# Designing a minibinder against a GyrI-like protein

The target is a bacterial protein containing a GyrI-like small molecule binding domain. Its site combines a helix bearing tyrosines, lysines and a methionine with nearby loops and aromatic strand residues.

Target sequence: MSKLDYKKDFKELYLPKTTPSIVDVPAMTFAIIDGQGDPNGEDFALATEALYSFSYKVKMSYKSKDVPEGYYDYTVFPLEGVWDLVDKSKPITDKSNFAYSIMIRQPDFLTEELFKRFVNEAKNKKTNAYLDKIRYATITEGLCCQILHIGSYDDEPASFEKMEQFCRDNGYERICLKHREIYLSDPRKTEADKLKTVLRFNVRKIH

Starting binder, 80 residues: PFFKDLSEDERLSLEIKMFIRVAYELFDDEDDIIEVLVRVLDNQFGVEVTIDTVRRIFDKADDRSDLRKLLLEFVKRAQQ

This is the structural model for those sequences.
Amino acid sequence: MSKLDYKKDFKELYLPKTTPSIVDVPAMTFAIIDGQGDPNGEDFALATEALYSFSYKVKMSYKSKDVPEGYYDYTVFPLEGVWDLVDKSKPITDKSNFAYSIMIRQPDFLTEELFKRFVNEAKNKKTNAYLDKIRYATITEGLCCQILHIGSYDDEPASFEKMEQFCRDNGYERICLKHREIYLSDPRKTEADKLKTVLRFNVRKIH
Amino acid sequence: PFFKDLSEDERLSLEIKMFIRVAYELFDDEDDIIEVLVRVLDNQFGVEVTIDTVRRIFDKADDRSDLRKLLLEFVKRAQQ
């Protein structure tokens, strides 16, 4: 069965090289949950569960009695996180000061009307209180620097330095400290030194 | 800086748990649930299994909240 697979159809966005590059990220539709504070708590896990639950309901709707108009088979997109600080004067090591939006990209056939339908159907099952916190949004990131980070999350500072040096060398400047992480999971590669994460932040061209 | 405390295995376990749970929520007929799980295992994770294989997972497990032993240890670690 033919399907849209983000690893094949959108390689530039999801499987970039391990060296920094500039991309112009187009409009994409997401299911999003916003949060803040220490993400070590149960809230982050419950929000992640809600996003996966919603996304698999959309995917499995091919077998519903009321199949979405324009439905096509697709691979559920990866989990993404946009990270920032609530109080920028506090240390980046203060996990209680994190602000985040976690999200999963949705297929183009998921209209706002269909989103409301699926959220409403999910609420009737009472499976996760965080389903009420999901919002539908179209986000255009625009001009970004990105890199495929291979390794532990603790090694990300080195990748960000490569990105910032690349930007300095090529006439770009980072717009803000906020950044996006796209978590690329391979269930057959679970070791920390084999994790793959796309790191991305917004830039502008220095005239 | 990244939120570090969910390991990759924990995040993958959540995703697997959710797609199995959603199949149970959306479909009443066990054959429909099995068919959907076979399809998702293949087109989402590249895990090719037969309907008979998944049916045997269902028959062996007592069908607890463990979601058939987290779909028999994620189909024996992806067919290992």
């Amino acid at each position: 069965m033919s399907k849209l697979d983000y690893k094949k159809d959108f390689k530039e966005l999801y499987l970039p090289k391990t060296t920094p590059s500039i991309v112009d990220v187009p409009a994409m539709t997401f299911a999003i949950i916003d949060g803040q504070g220490d993400p070590n708590g149960e809230d982050f896990a419950l929000a992640t569960e809600a996003l996966y639950s919603f996304s698999y309901k959309v995917k499995m709707s091919y077998k519903s009695k009321d199949v979405p108009e324009g439905y096509y088979d697709y691979t559920v997109f990866p989990l993404e996180g946009v990270w920032d600080l609530v109080d920028k004067s506090k240390p980046i090591t203060d996990k209680s000061n994190f602000a985040y939006s976690i999200m999963i990209r949705q297929p183009d056939f998921l209209t706002e009307e269909l989103f409301k339908r699926f959220v409403n159907e999910a609420k009737n099952k009472k499976t996760n209180a965080y389903l009420d916190k999901i919002r539908y949004a179209t986000i255009t990131e625009g001009l970004c620097c990105q890199i495929l980070h291979i390794g532990s999350y603790d090694d990300e500072p080195a990748s960000f330095e490569k990105m910032e040096q690349f930007c300095r060398d090529n006439g770009y400047e980072r717009i803000c400290l906020k950044h996006r992480e796209i978590y690329l999971s391979d269930p057959r590669k679970t070791e920390a030194d084999k994790l793959k994460t796309v790191l991305r932040f917004n830039v502008r061209k220095i005239h | 800086p990244f939120f570090k405390d969910l390991s990759e295995d924990e995040r993958l376990s959540l995703e697997i748990k959710m797609f199995i749970r959603v199949a149970y929520e959306l479909f009443d007929d066990e054959d429909d649930i099995i068919e959907v799980l076979v399809r998702v295992l293949d087109n989402q994770f590249g895990v090719e299994v037969t309907i008979d294989t998944v049916r045997r997972i269902f028959d062996k497990a007592d069908d607890r909240s463990d979601l058939r032993k987290l779909l028999l240890e994620f189909v024996k670690r992806a067919q290992q």

Every structure and binding verdict here comes from computation, not experiment. Each candidate is made from, and compared with, the best design so far. Mutations are always in the binder, and the residues they contact are the target's.

## V22Y, V36M and N43Y

Problem: Val22 lies against target Ser53, Tyr56, Lys57 and Met60, Val36 meets Met60 and Lys63, and Asn43 hydrogen-bonds to Lys59. Do V22Y, V36M and N43Y favour or disfavour binding?

Solution: They strongly disfavour predicted binding. No reliable pose emerges; three larger side chains may overcrowd the interface.

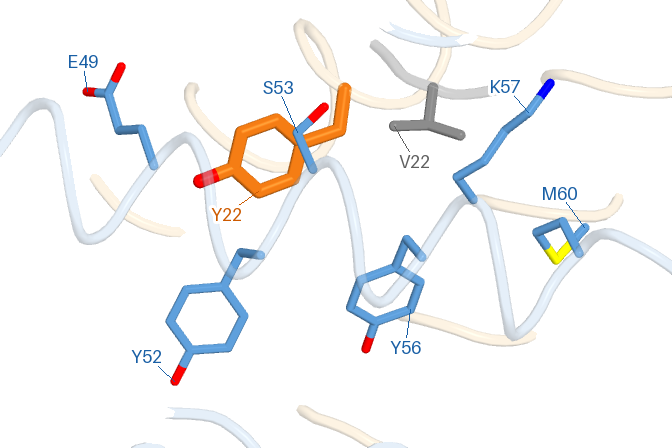
V22Y (old side chain gray, new orange) with target Ser53, Tyr56, Lys57 and Met60 (blue). In every panel, a dashed line is a polar contact in that particular model; the text follows the consensus of the predictions, so the two can differ.

## Q44E

Problem: Gln44, in binder helix 2, touches target Tyr56 and Thr75 and hydrogen-bonds to the Val76 backbone. Does the Q44E variant hold on as well?

Solution: No, its predicted hold is far weaker. The pose shifts, and Glu44 pairs with target Lys3 and Lys59. Those salt bridges apparently cannot replace glutamine's packing and hydrogen-bond donor.

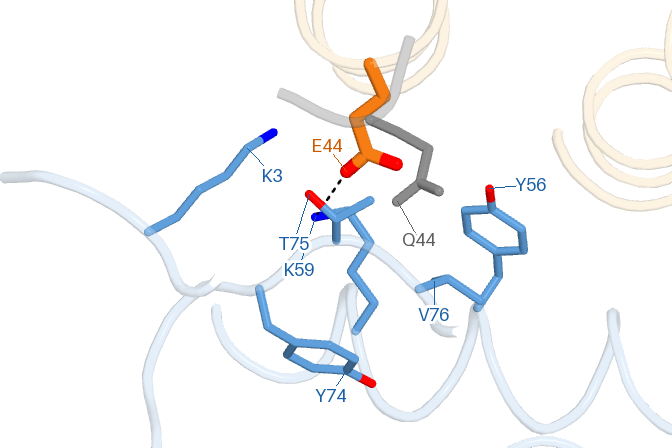
Q44E with target Lys3, Tyr56, Lys59 and Val76.

## F2A, L26I and V40E

Problem: Phe2 rests on target Trp83 and Tyr183, Leu26 on Lys57 and Met60, and Val40 on Tyr56. What is the outcome of F2A, L26I and V40E?

Solution: No meaningful shift in predicted binding. In an altered pose, Ala2 reaches target Pro39 and Phe44, Ile26 keeps leucine's partners, and Glu40 pairs with Lys59 but nears acidic Asp73. Gains and losses may cancel.

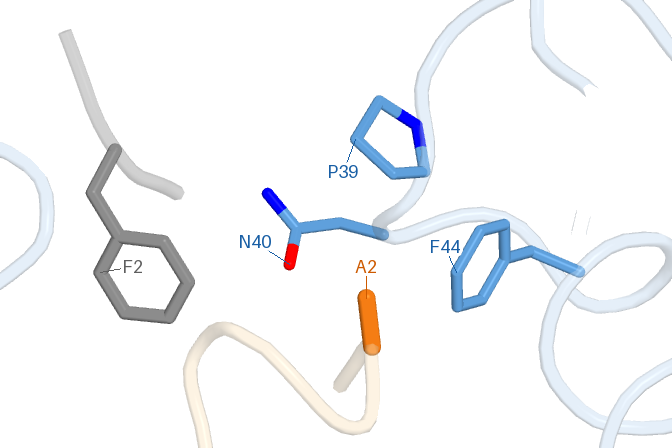
F2A, overlaid on the new pose, with target Pro39, Asn40 and Phe44.

## F45L

Problem: Phe45, in helix 2, only grazes target Tyr56 and Arg188. Is complex formation favoured or disfavoured by F45L?

Solution: Favoured, in the prediction, so F45L is carried forward. Leu45 merely brushes target Pro187, but the binder resettles: Phe19 gains target Tyr52, Leu26 gains Tyr56, and Arg21 pairs with Glu49. The benefit is probably indirect.

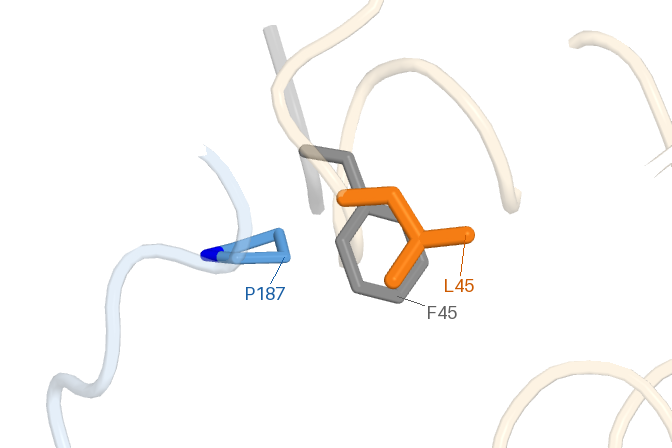
F45L, overlaid on the new pose, with target Pro187.

## V22K, N43W and L45A

Problem: Val22 now contacts target Tyr52 and Ser53, Asn43 touches Thr75, and Leu45 skims Pro187. Do V22K, N43W and L45A strengthen, weaken or preserve binding?

Solution: They weaken it greatly, by this estimate, leaving no dependable pose. A buried charge, a bulky ring or lost helix packing could each be responsible.

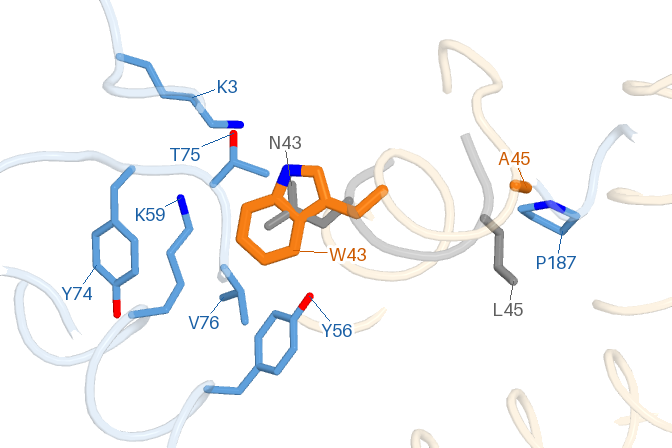
N43W and L45A, on the earlier pose, with target Thr75, Val76 and Pro187.

## V22A

Problem: Val22, in helix 1, sits against target Tyr52 and Ser53. Does V22A enhance affinity?

Solution: No, predicted affinity is diminished. Ala22 retains only Ser53, suggesting that a methyl group is too short to cover the tyrosine.

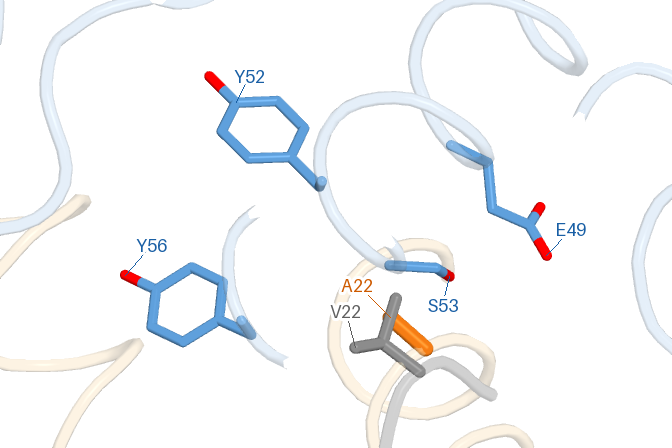
V22A with target Tyr52 and Ser53.

## V22I, R39H and N43D

Problem: Val22 touches target Tyr52 and Ser53, Arg39 lies on Met60 and like-charged Lys59, and Asn43 meets Thr75. Do V22I, R39H and N43D favour binding?

Solution: They favour predicted binding, and all three join F45L. Ile22 adds target Glu49. His39 removes the charge conflict and hydrogen-bonds to Tyr62. Asp43 forms a salt bridge with Lys3 and hydrogen bonds with Tyr56 and the Val76 backbone. Each plausibly helps, but their shares cannot be separated.

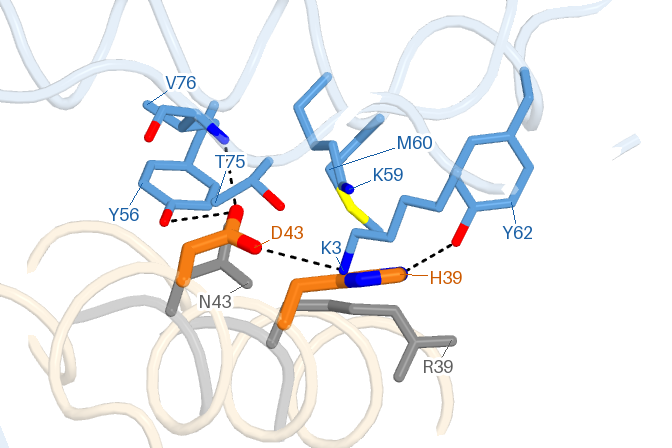
N43D and R39H with target Lys3, Tyr56, Lys59, Tyr62 and Val76.

## F27I

Problem: Phe27, in the loop after helix 1, covers target Met60. Does the F27I variant hold on as well?

Solution: No, it is predicted to hold less well. Ile27 leaves Met60 and hardly reaches Lys125. The shorter, branched side chain probably cannot span the gap.

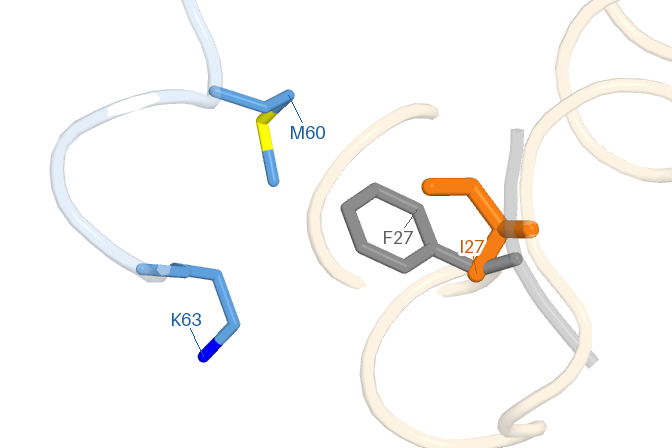
F27I with target Met60 and Lys63.

## L26R, F27M and Q80E

Problem: Leu26 contacts target Tyr56 and Lys57, Phe27 contacts Met60, and Gln80 has no lasting partner. What follows from L26R, F27M and Q80E?

Solution: A large reduction in predicted binding. Met27 keeps Met60 and Glu80 stays free, but Arg26 and binder Phe19 both lose target Tyr56. Arginine beside Lys57 is the likeliest cause, though not tested alone.

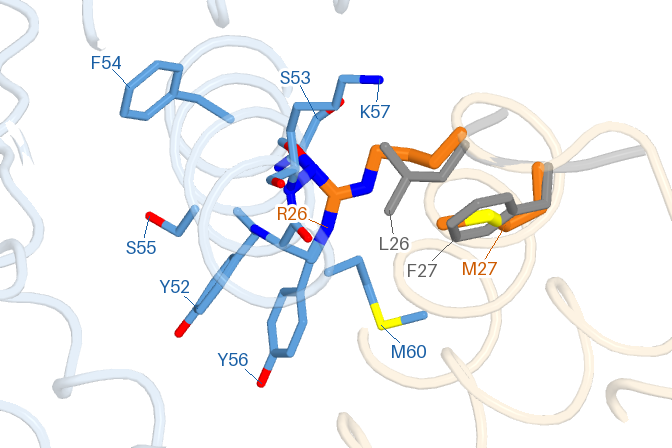
L26R and F27M with target Tyr56, Lys57 and Met60.

## V36L

Problem: Val36, in helix 2, touches target Met60. Is complex formation favoured or disfavoured by V36L?

Solution: Neither; predicted formation is essentially unaffected. Leu36 adds target Tyr56 while binder Pro1 loses Trp83 and Glu181. There seems to be room here, but no net reward.

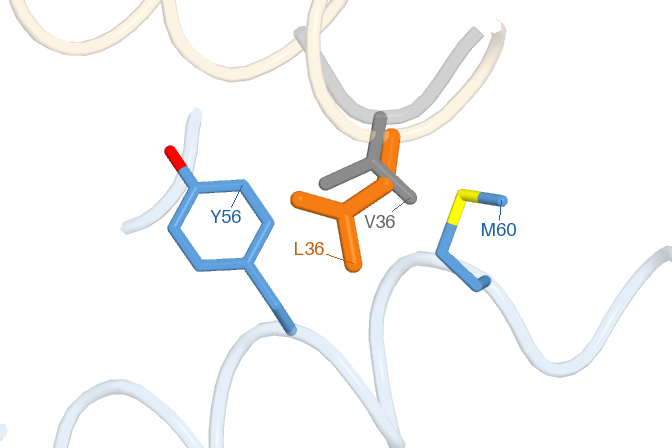
V36L with target Tyr56 and Met60.

## F3E, E25M and E35Q

Problem: Phe3 nestles among target Pro39, Phe44, Trp83, Tyr153 and Tyr183. Glu25 hydrogen-bonds to Ser53 near like-charged Glu49, and Glu35 engages Met60, Tyr62 and Lys63. Do F3E, E25M and E35Q strengthen, weaken or preserve binding?

Solution: They preserve it, by this estimate. Glu3 has only a backbone bond to target Asn40, Met25 meets Ser53 and Lys126, and Gln35 retains Met60. Binder Phe2 takes over several of Phe3's partners, perhaps compensating.

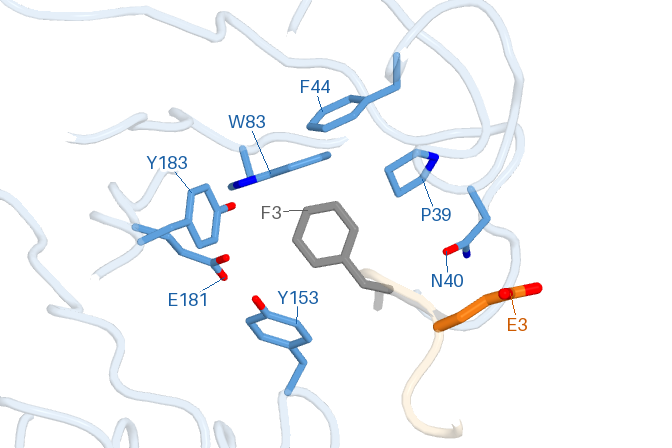
F3E with target Asn40, Phe44, Trp83 and Tyr153.

## E25W, L26Q and D28W

Problem: Glu25 bonds to target Ser53, Leu26 lies on Tyr56 and Lys57, and Asp28 pairs with Lys125. Do E25W, L26Q and D28W enhance affinity?

Solution: No, predicted affinity is sharply diminished, with no credible pose. Added bulk, a lost salt bridge and a polar residue at 26 are all possible causes.

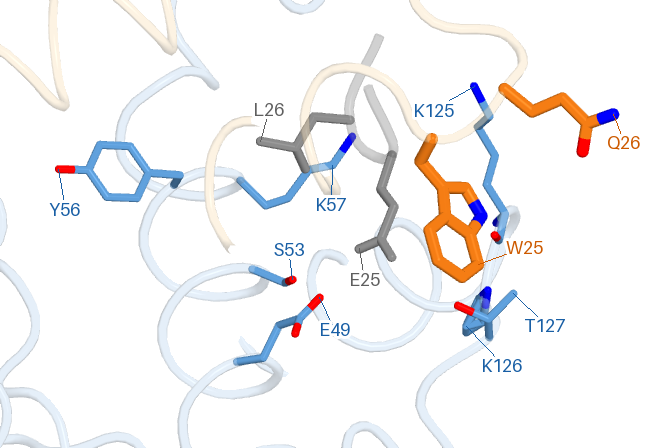
E25W and L26Q, on the earlier pose, with target Ser53, Tyr56 and Lys57.

## F3K

Problem: Phe3, in the binder's opening loop, contacts the aromatic cluster around target Trp83. Does F3K favour or disfavour binding?

Solution: It does neither in the prediction. The new lysine touches only target Asn40, bonding through its backbone. Despite its many contacts, the ring appears dispensable.

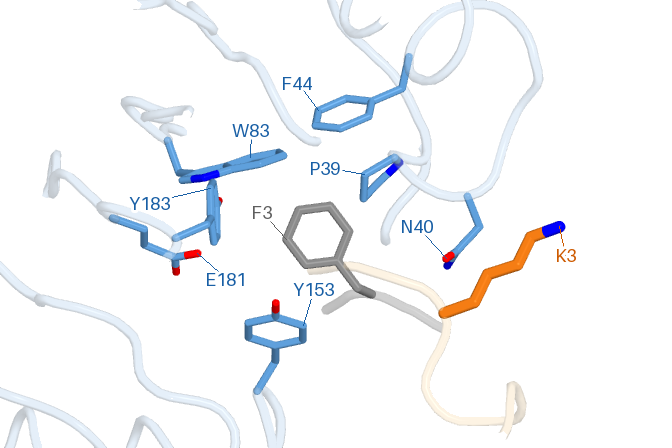
F3K with target Asn40, Phe44, Trp83 and Tyr183.

## P1Q, F2V and L26V

Problem: Pro1 touches target Trp83, Phe98 and Glu181; Phe2 touches Ile92, Phe98 and Asp154; Leu26 touches Tyr56 and Lys57. Does the P1Q, F2V and L26V variant hold on as well?

Solution: No, its predicted hold is weaker. Gln1 moves to target Tyr153, Val2 meets Pro39, Trp83 and Phe98, and Val26 reaches only Ser53. Binder Phe19 also loses target Tyr52 and Tyr56, so poorer helix packing may contribute.

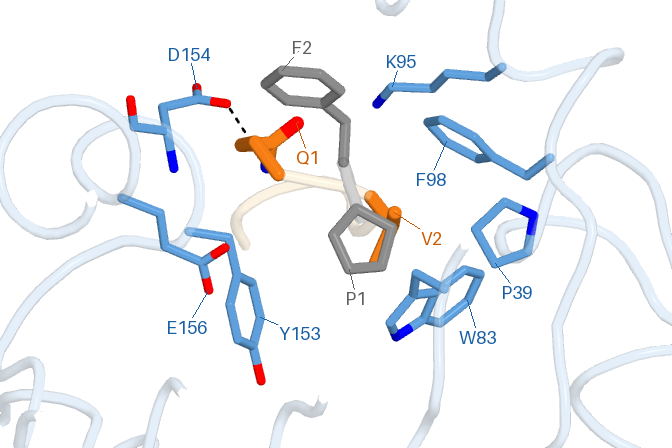
F2V and P1Q with target Pro39, Trp83, Phe98 and Tyr153.

## F3G

Problem: Phe3's partners include target Phe44, Tyr153 and Tyr183. What is the outcome of removing its side chain with F3G?

Solution: No meaningful predicted shift. Gly3 makes a backbone bond to target Asn40, and binder Phe2 picks up those three aromatics. The loop seems able to rearrange.

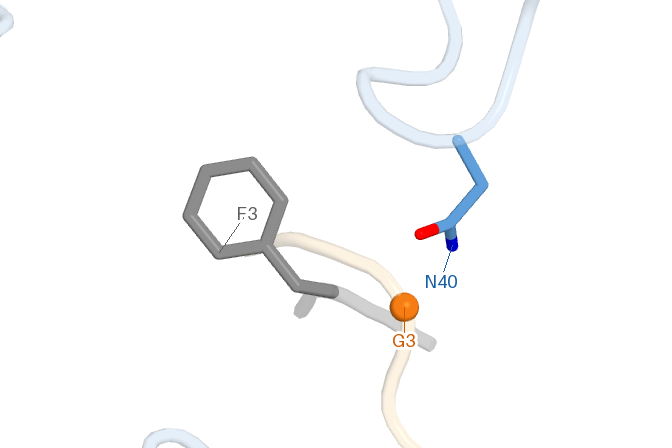
F3G, overlaid on the new pose, with target Asn40.

## P1I

Problem: Pro1 rests on target Trp83, Phe98 and Glu181. Is complex formation favoured or disfavoured by P1I?

Solution: Neither, by prediction. Ile1 keeps those partners and adds backbone hydrogen bonds to Glu156 and Glu181. Such bonds may be worth little at a mobile chain end.

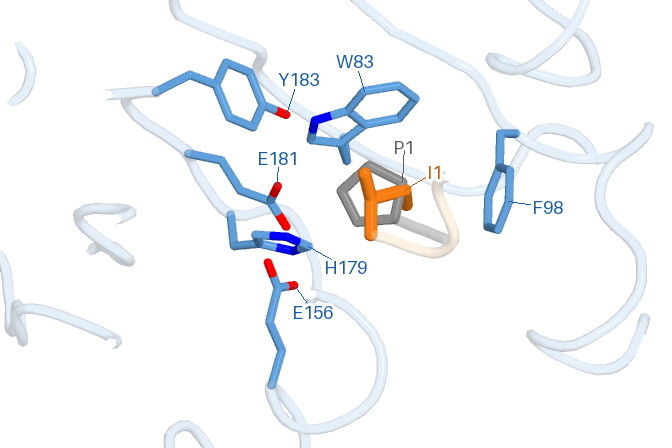
P1I with target Trp83, Phe98, Glu156 and Glu181.

## F3K, M18I and F19M

Problem: Phe3 occupies the aromatic cluster, Met18 contacts target Glu49 and Tyr52, and Phe19 contacts Tyr52 and Tyr56. Do F3K, M18I and F19M strengthen, weaken or preserve binding?

Solution: They weaken it, by this estimate. The lysine bonds to target Asn40, Ile18 keeps only Glu49, and Met19 has no stable contact. Since F3K alone is neutral, uncovering the tyrosines is the likely cost.

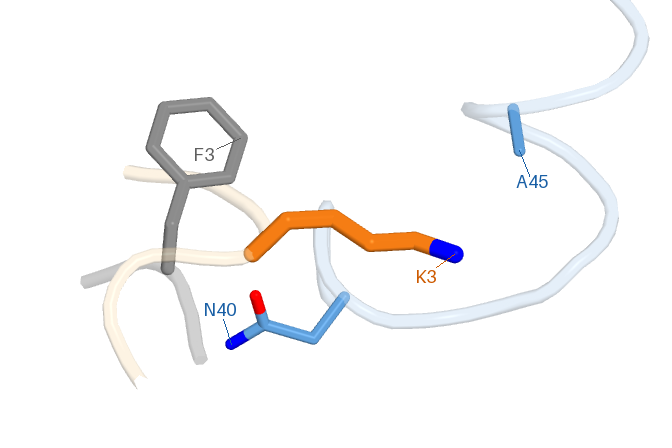
F3K, overlaid on the new pose, with target Asn40 and Ala45.

## M18H

Problem: Met18, in helix 1, lies across target Glu49 and Tyr52. Does M18H enhance affinity?

Solution: No, predicted affinity is diminished. His18 scarcely touches Glu49, and binder Phe19 loses both tyrosines. A rigid, polar ring probably fits less well than flexible methionine.

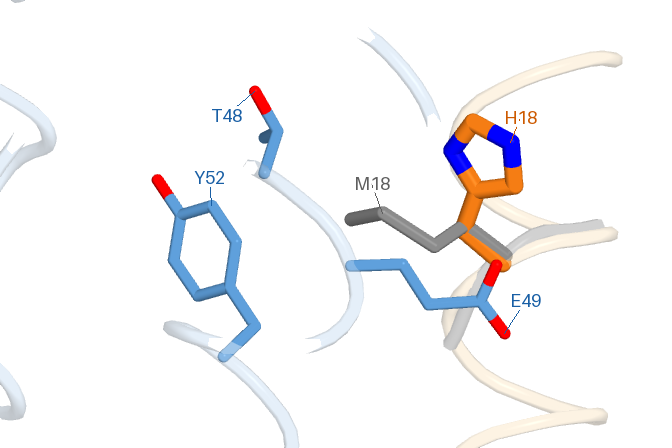
M18H with target Thr48, Glu49 and Tyr52.

## What this target wants

The best design overall carries V22I, R39H, N43D and F45L, and is predicted to bind far better than the start, with a confidently modelled interface.

Final sequence: PFFKDLSEDERLSLEIKMFIRIAYELFDDEDDIIEVLVHVLDDQLGVEVTIDTVRRIFDKADDRSDLRKLLLEFVKRAQQ

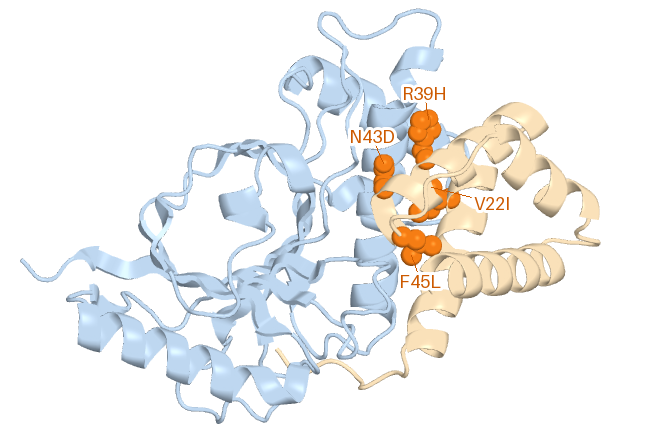
The final complex, with the target pale blue, the binder pale orange and mutated side chains as orange spheres.

The predictions favour hydrophobic cover for target Tyr52, Tyr56 and Met60, supplied by binder Met18, Phe19, Ile22, Leu26 and Phe27. In helix 2 they favour neutral Gln44, leucine at 45 and, in combination with Ile22, His39 and Asp43 facing target Lys59, Tyr62 and Lys3. Position 3 tolerates very different residues, while positions 1 and 36 accept a hydrophobic swap without gain.

They disfavour histidine at 18, alanine at 22, isoleucine at 27 and especially glutamate at 44. Combinations placing bulky aromatics at 22, 25, 28 or 43, or polar residues at 26, also fare poorly, although no single mutation can be blamed. Above all, the predictions favour keeping the target's two helix tyrosines covered over simply adding contacts.